Interviewer: The target is a DUF1993 domain-containing protein from Sordariales, possibly a single domain of it: MTTPVNAYDIGIATPLRGLLSLQNILAKAAAHPSAATLAMAKLHGCEDMKPFAFHVQSCVSIARGTPDRLVPATQPVETEQAGVDLDEENVTLEKLGVLVQGVVGLLQGVREGEMEGAEGKRVVLRYGGEHTFVWQGRGYILGYGLPNFMFHLCMAYSILRSQGVDVGKMDYIGPFMDGMTVQE

The starting design is a 92-residue minibinder: MSEELFRYLESFVDRLKELVKKNIRKENAELSEKDLKQALQIQFELAMRKELAEADSEEEKEEIREEYEELVDDYAEQMMEIQKELKEEMES

Modelled complex:
């Protein structure tokens, strides 16, 4: 018998692995000779797009959004999705690192049983002050939280890659592969 | 706050303290008290919300918020002292 995928698996455990991937990426950035400039680095050739720090802070904001809305699962949560307010003059890789560690700690504190029933829990989100979106918890996680988190994680990876940082696919995918069994 | 919950929160604080120590050993890696408080607030958010969910009155909820605010302030101050002490050690 296989165990079904549940809200904890997709809403907590998977983003947590993504945050560990982000920590690998940040470590590579911090070790790079140009580390001092990387927090505000942009994707090569797309200078009008958001910088690395914006994407890291977006990962933090989105990852905490699921436990904020679905733990405890017995209470409805109405929240406005705040935009990322980037302090361009003061952001550093070190500041980003402590924020990521903060949300890693938050997600590690979620017990699987605390997500029981979250798949069917009503989630209401006000966006831009004019729109109200309503999901069940499964739809919120699969249609908003997880894909949005992965977008920003991949953008963070790609920006560093475009700046010459020696990030590789295993830096990204390694934490997701935890629990894999190698057969010979 | 129960003794079990306090020990749980303290284990997360220990990981943040180790990150702070690693950062300060680089000359320009000092973090502000505001940044440290923000990270601590994130780590404690779930625990605080669990206690707020069990509260029976607005007075009790305010007591819980004050307790967590004091805890964040205390740990942030500890981390600021760690940074100060390490800077002094590295300069001597």
């Amino acid at each position: 018998m296989t165990t079904p995928v549940n809200a904890y698996d997709i809403g907590i455990a998977t983003p947590l692995r993504g945050l560990l991937s982000l920590q690998n990426i940040l470590a590579k950035a911090a070790a790079h000779p140009s580390a001092a400039t990387l927090a505000m680095a942009k994707l090569h050739g797309c200078e009008d797009m958001k910088p690395f720090a914006f994407h890291v802070q977006s990962c933090v904001s989105i990852a905490r959004g699921t436990p904020d809305r679905l733990v405890p699962a017995t209470q409805p949560v109405e929240t406005e999705q705040a935009g990322v307010d980037l302090d361009e003059e003061n952001v550093t890789l070190e500041k980003l690192g402590v924020l990521v560690q903060g949300v890693v700690g938050l997600l590690q504190g979620v017990r699987e049983g605390e997500m029981e029933g979250a798949e069917g829990k009503r989630v209401v989100l006000r966006y831009g002050g004019e729109h109200t979106f309503v999901w069940q918890g499964r739809g919120y996680i699969l249609g908003y939280g997880l894909p949005n988190f992965m977008f920003h994680l991949c953008m963070a990876y790609s920006i560093l890659r475009s700046q010459g940082v020696d990030v590789g696919k295993m830096d990204y995918i390694g934490p997701f592969m935890d629990g894999m069994t190698v057969q010979e | 706050m129960s003794e079990e919950l306090f020990r749980y929160l303290e284990s997360f604080v220990d990981r943040l303290k180790e990150l702070v120590k690693k950062n300060i050993r680089k000359e320009n890696a000092e973090l502000s008290e505001k940044d440290l408080k923000q990270a601590l607030q994130i780590q404690f958010e779930l625990a605080m919300r669990k206690e707020l969910a069990e509260a029976d009155s607005e007075e009790e909820k305010e007591e819980i918020r004050e307790e967590y605010e004091e805890l964040v302030d205390d740990y942030a101050e500890q981390m600021m002292e760690i940074q100060k002490e390490l800077k002094e050690e590295m300069e001597s």

What does the site look like?

Designer: It is mostly helical. The target's stretch from E94 to G109 carries the hydrophobic V98, L99, V103 and L106, the polar K95, Q101 and Q108, and several glycines that leave its backbone accessible. Its R64, P67, D68, V71, R111 and E114 lie alongside. Every structure and effect on binding discussed here comes from computation, not experiment.

Interviewer: Is K50->A, in the binder's second helix, bad news for binding?

Designer: Yes, the prediction is worse than for the start. Alanine removes a long, positively charged side chain, but neither design can be placed reliably on the target, so contacts cannot explain the drop. The start remains the current lead.

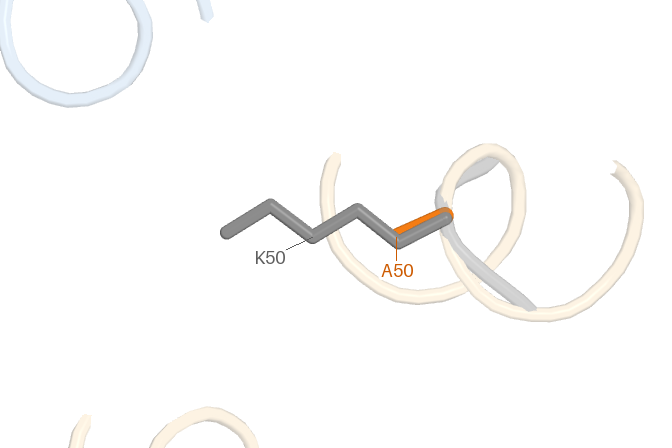
K50->A, with the old binder laid onto the new pose and no target residue near enough to draw; close-ups show old side chains in gray, new ones in orange and target residues in blue. The close-ups each come from a single predicted structure, whose polar contacts are dashed; only those that persist from model to model count as bonds in the text.

Interviewer: Is binding preserved, improved or reduced after I42->E, in the same helix?

Designer: Reduced, by prediction. A charge may be a poor substitute for a hydrophobic side chain here, though the binding geometry is too uncertain to tell.

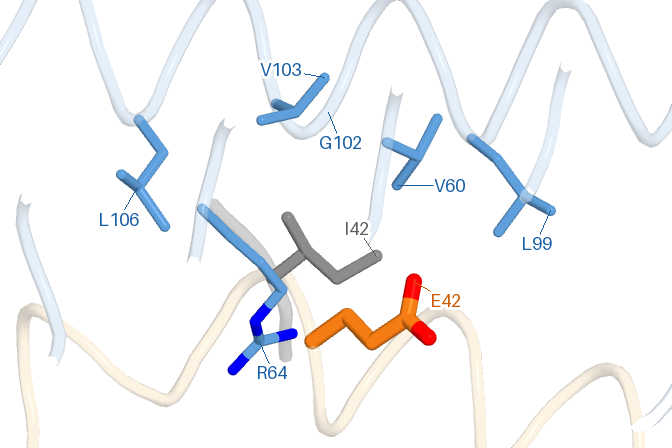
I42->E, with target residues V60, R64, L99, G102, V103 and L106.

Interviewer: Does L46->V, one turn along, outperform the current lead?

Designer: No, it is predicted to underperform. Valine is shorter and less suited to helices than leucine, but there are no dependable contacts to show what matters.

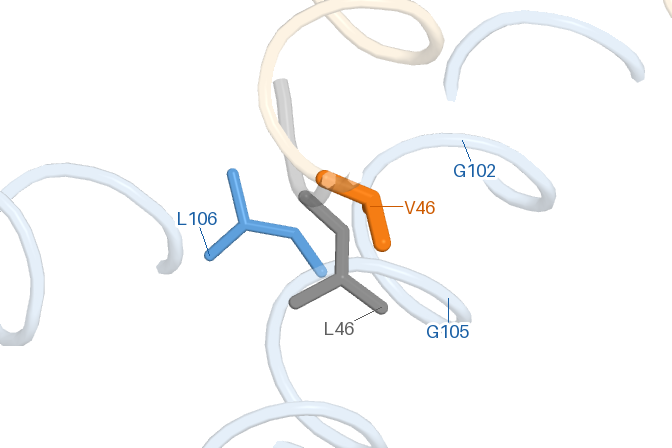
L46->V, with the old binder laid onto the new pose beside target residues G102, G105 and L106.

Interviewer: What's the verdict on K50->I?

Designer: Unfavorable, with weaker computed binding and still no settled pose. Both small and large nonpolar replacements lose, which suggests that lysine's charge or reach is useful.

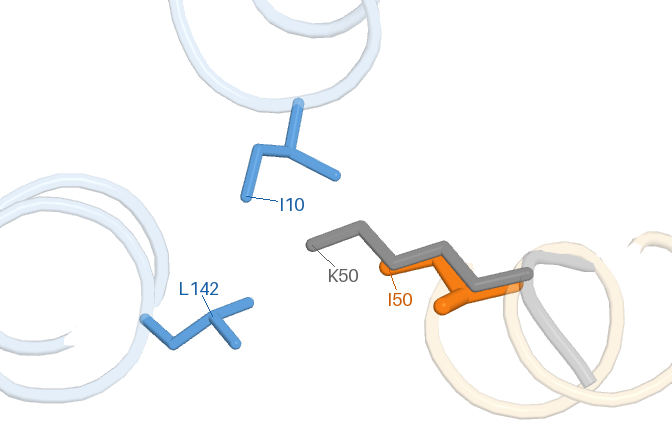
K50->I, with the old binder laid onto the new pose and target residues I10 and L142.

Interviewer: What does R15->Q, in the first helix, do to the strength of the complex?

Designer: It strengthens the modelled complex. The binder now takes a defined position, with its Q15 hydrogen-bonding to the target's Q101. A neutral amide can both donate and accept hydrogen bonds, and probably fits there better than the longer, charged arginine. This becomes the current lead.

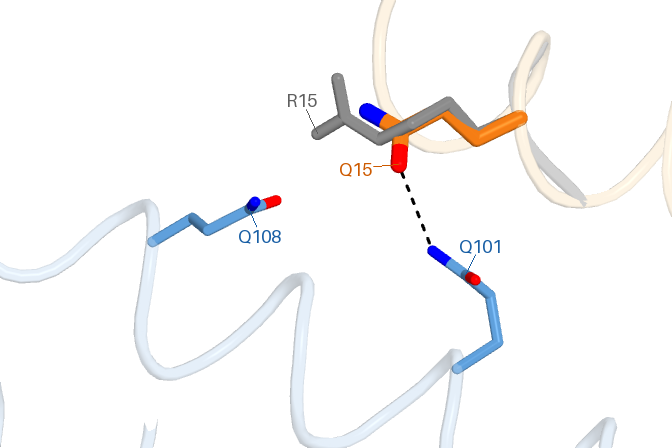
R15->Q, with target residues Q101 and Q108.

Interviewer: Is L31->F bad news?

Designer: Yes, predicted binding is far weaker. L31, in the loop between the binder's first two helices, rests against the target's E94, K95 and V98. With phenylalanine the placement becomes unreliable, perhaps because the rigid ring is too bulky.

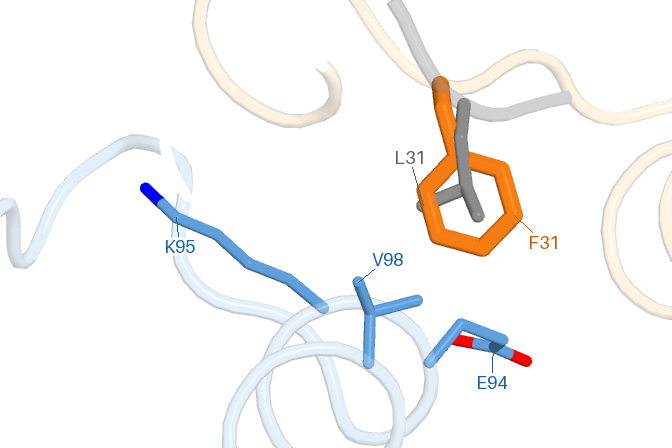
L31->F, with target residues E94, K95 and V98.

Interviewer: Is binding preserved, improved or reduced with Q15->E + N23->A?

Designer: Greatly reduced in the prediction. In the current lead, these first-helix residues meet the target's Q101 and E94 respectively, while the variant has no trustworthy pose. The new charge, the shortened side chain or both could be responsible.

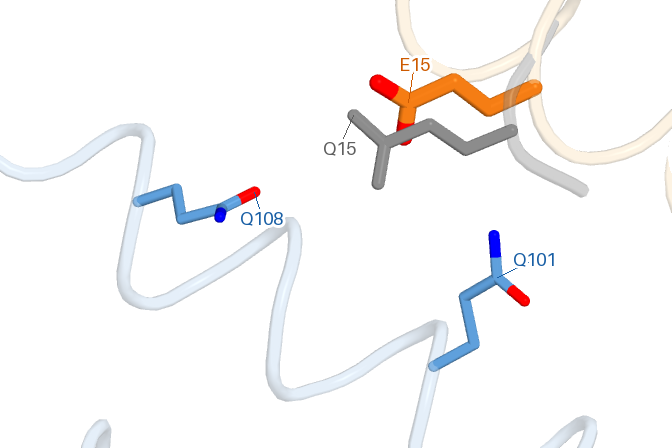
Q15->E, with target residues Q101 and Q108.

Interviewer: Does E27->H outperform the current lead?

Designer: Yes, by a large computed margin. E27, late in the binder's first helix, sits near the target's E94, which is also negative. Histidine lies against the target's A30 instead, and relief of that repulsion probably helps. This variant takes over as the current lead.

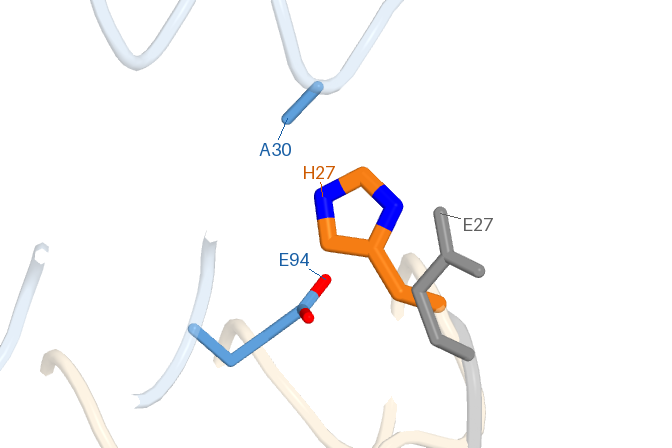
E27->H, with target residues A30 and E94.

Interviewer: What's the verdict on D35->Y?

Designer: Strongly unfavorable, with much weaker binding expected. D35, early in the binder's second helix, forms a salt bridge with the target's K95. Tyrosine gives up the charge and adds bulk, either of which may explain why the binder no longer docks convincingly.

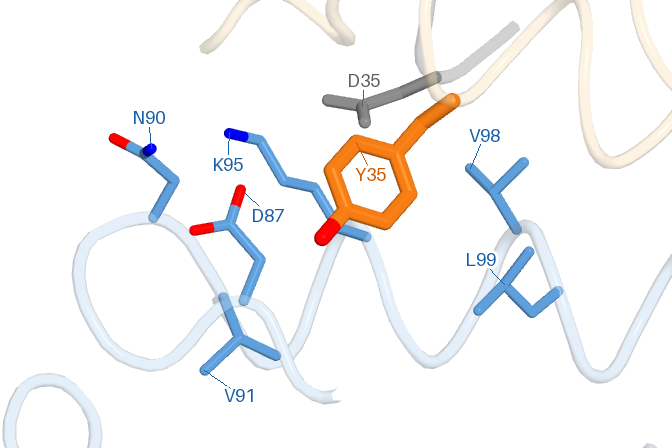
D35->Y, with target residues including K95, V98 and L99.

Interviewer: What does F12->Y + Q38->E do to the complex?

Designer: It is predicted to strengthen it. In the binder's second helix, E38 keeps glutamine's contact with the target's L99 and adds a salt bridge to K95. In the first, Y12 still touches the target's G105 and Q108 but loses G109. Elsewhere, binder Y8 gains a hydrogen bond to the backbone of target G105, and binder E45 reaches target L106. Neither mutation can take sole credit, and both enter the current lead.

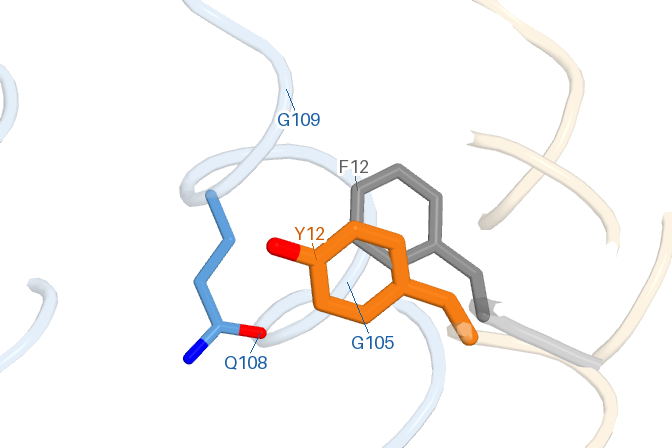
F12->Y, with target residues G105, Q108 and G109.

Interviewer: Is Y8->E, in the first helix, bad news?

Designer: No, it's good news for predicted binding. Tyrosine leans on the target's Q108 and G109 and hydrogen-bonds to the backbone of G105 and G109. Glutamate trades all that for a salt bridge with the target's R111. Meanwhile, binder Y12 regains target G109 and bonds to the Q108 backbone, and binder Q15 also bonds to Q108. The benefit may come from both the charge pair and these adjustments. The current lead now includes E8.

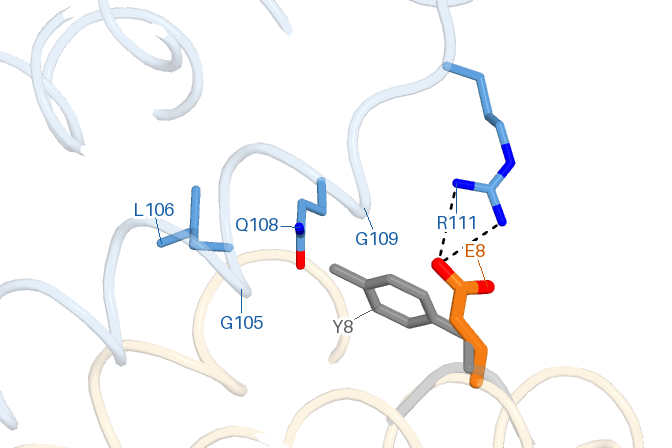
Y8->E, with target residues G105, L106, Q108, G109 and R111.

Interviewer: Is binding preserved, improved or reduced after H27->E + I42->S?

Designer: Sharply reduced in the model. The restored glutamate only grazes the target's A30 and E94. Binder I42 nestles against the target's R64, G102 and V103, whereas serine keeps G102 and hydrogen-bonds to R64 but loses V103. The binder's Q43, E45 and R49 also lose contacts. This pair alone cannot apportion the damage.

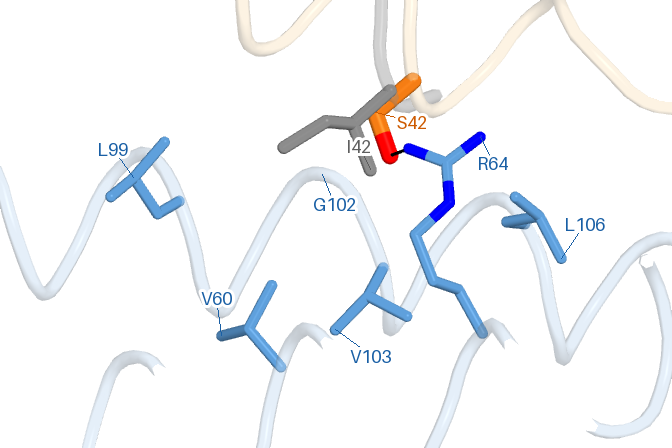
I42->S, with target residues V60, R64, L99, G102, V103 and L106.

Interviewer: Does R49->A outperform the current lead?

Designer: No, its computed binding is weaker. From the binder's second helix, R49 forms a salt bridge with the target's D68 and hydrogen-bonds to the backbone of P67 and V71. Alanine lacks both the reach and the polar groups, and makes no lasting contact.

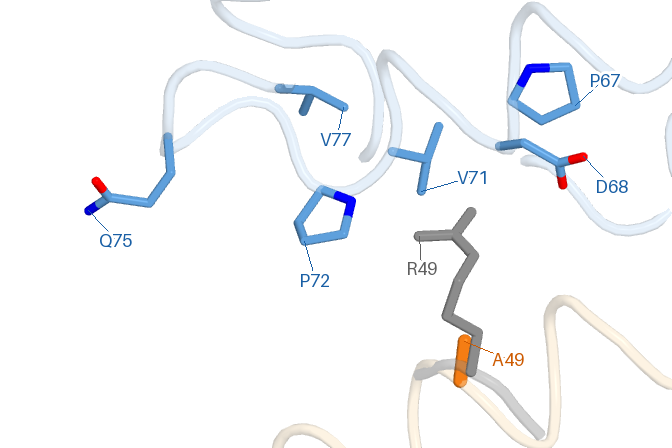
R49->A, with target residues including P67, D68, V71 and P72.

Interviewer: What's the verdict on L46->Y?

Designer: Unfavorable, with weaker predicted binding. Leucine sits among the target's V71, L106 and V110, while tyrosine exchanges V110 for P67. New contacts appear, including a salt bridge from binder K34 to target D87, but binder Y12 leaves the target's G105 and Q108 for G102. The larger ring seems to shift the interface.

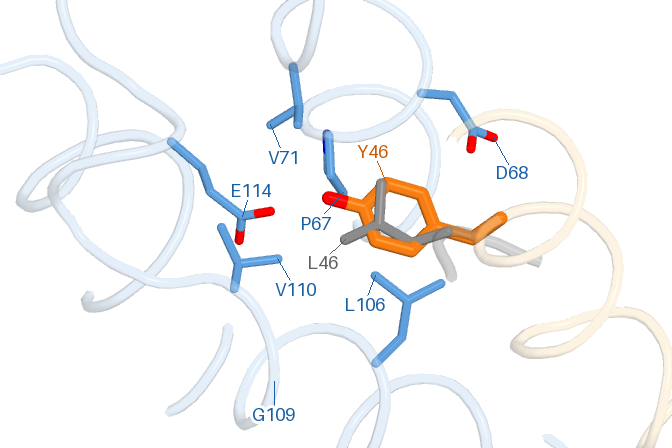
L46->Y, with target residues including P67, V71, L106 and V110.

Interviewer: What does I42->S alone do to the complex?

Designer: It greatly weakens the modelled complex. Serine again bonds to the target's R64 and loses V103, while the binder's E38, Q43 and E45 lose the target's L99, G105 and L106 respectively. This mutation is therefore enough for a large drop even with H27 in place. A hydrogen bond apparently cannot replace isoleucine's hydrophobic bulk.

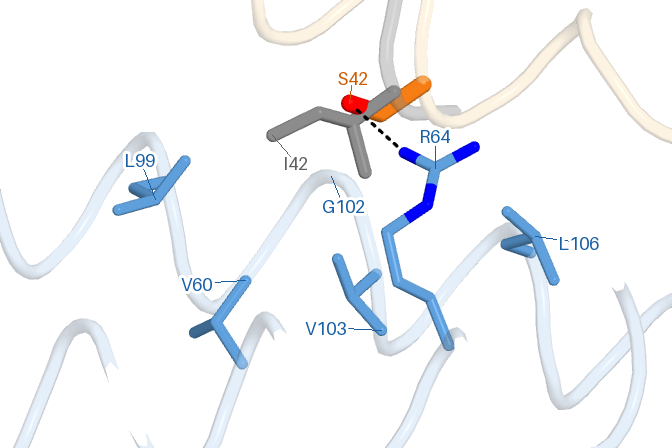
I42->S, with target residues V60, R64, L99, G102, V103 and L106.

Interviewer: Which design ranks best overall?

Designer: The one carrying Y8->E + F12->Y + R15->Q + E27->H + Q38->E, which has a confidently modelled interface and is predicted to bind far better than the start: MSEELFRELESYVDQLKELVKKNIRKHNAELSEKDLKEALQIQFELAMRKELAEADSEEEKEEIREEYEELVDDYAEQMMEIQKELKEEMES

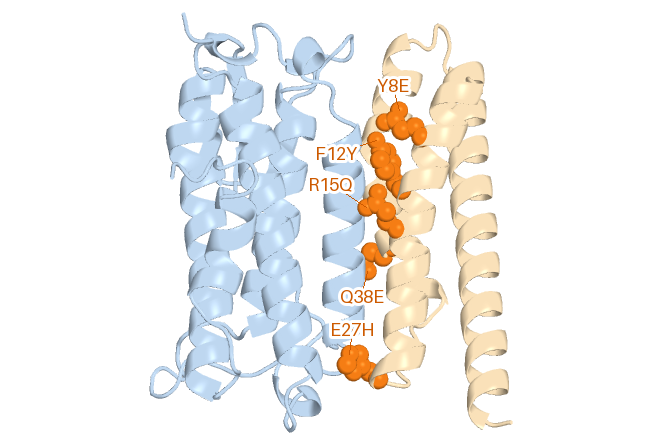
The final complex, with the target in pale blue, the binder in pale orange and side chains that differ from the start as orange spheres.

Interviewer: What does this target want from a binder?

Designer: The predictions favor a closely fitted aliphatic center. Binder I42 covers the target's G102 and V103, binder L46 meets its V71, L106 and V110, and binder L16, L19, L31 and A39 surround its V98. Beside these, they favor the binder's aromatic Y12 over the target's G105 and G109, and a neutral amide at position 15 for the target's Q101 and Q108.

Around that center, they favor complementary charges. The binder's acidic E8 pairs with the target's R111, D35 and E38 with K95, and E45 with R64. The binder's basic R49 and K50 pair with the target's D68 and E114, the latter offering a possible reason to keep that lysine.

On the binder, the predictions argue against an acid at 27 near the target's E94, a polar side chain at 42, aromatic rings at 31, 35 or 46, and removing the positive charge at 49 or 50. Arginine at 15 and valine at 46 also fare worse, though without reliable structures to show why.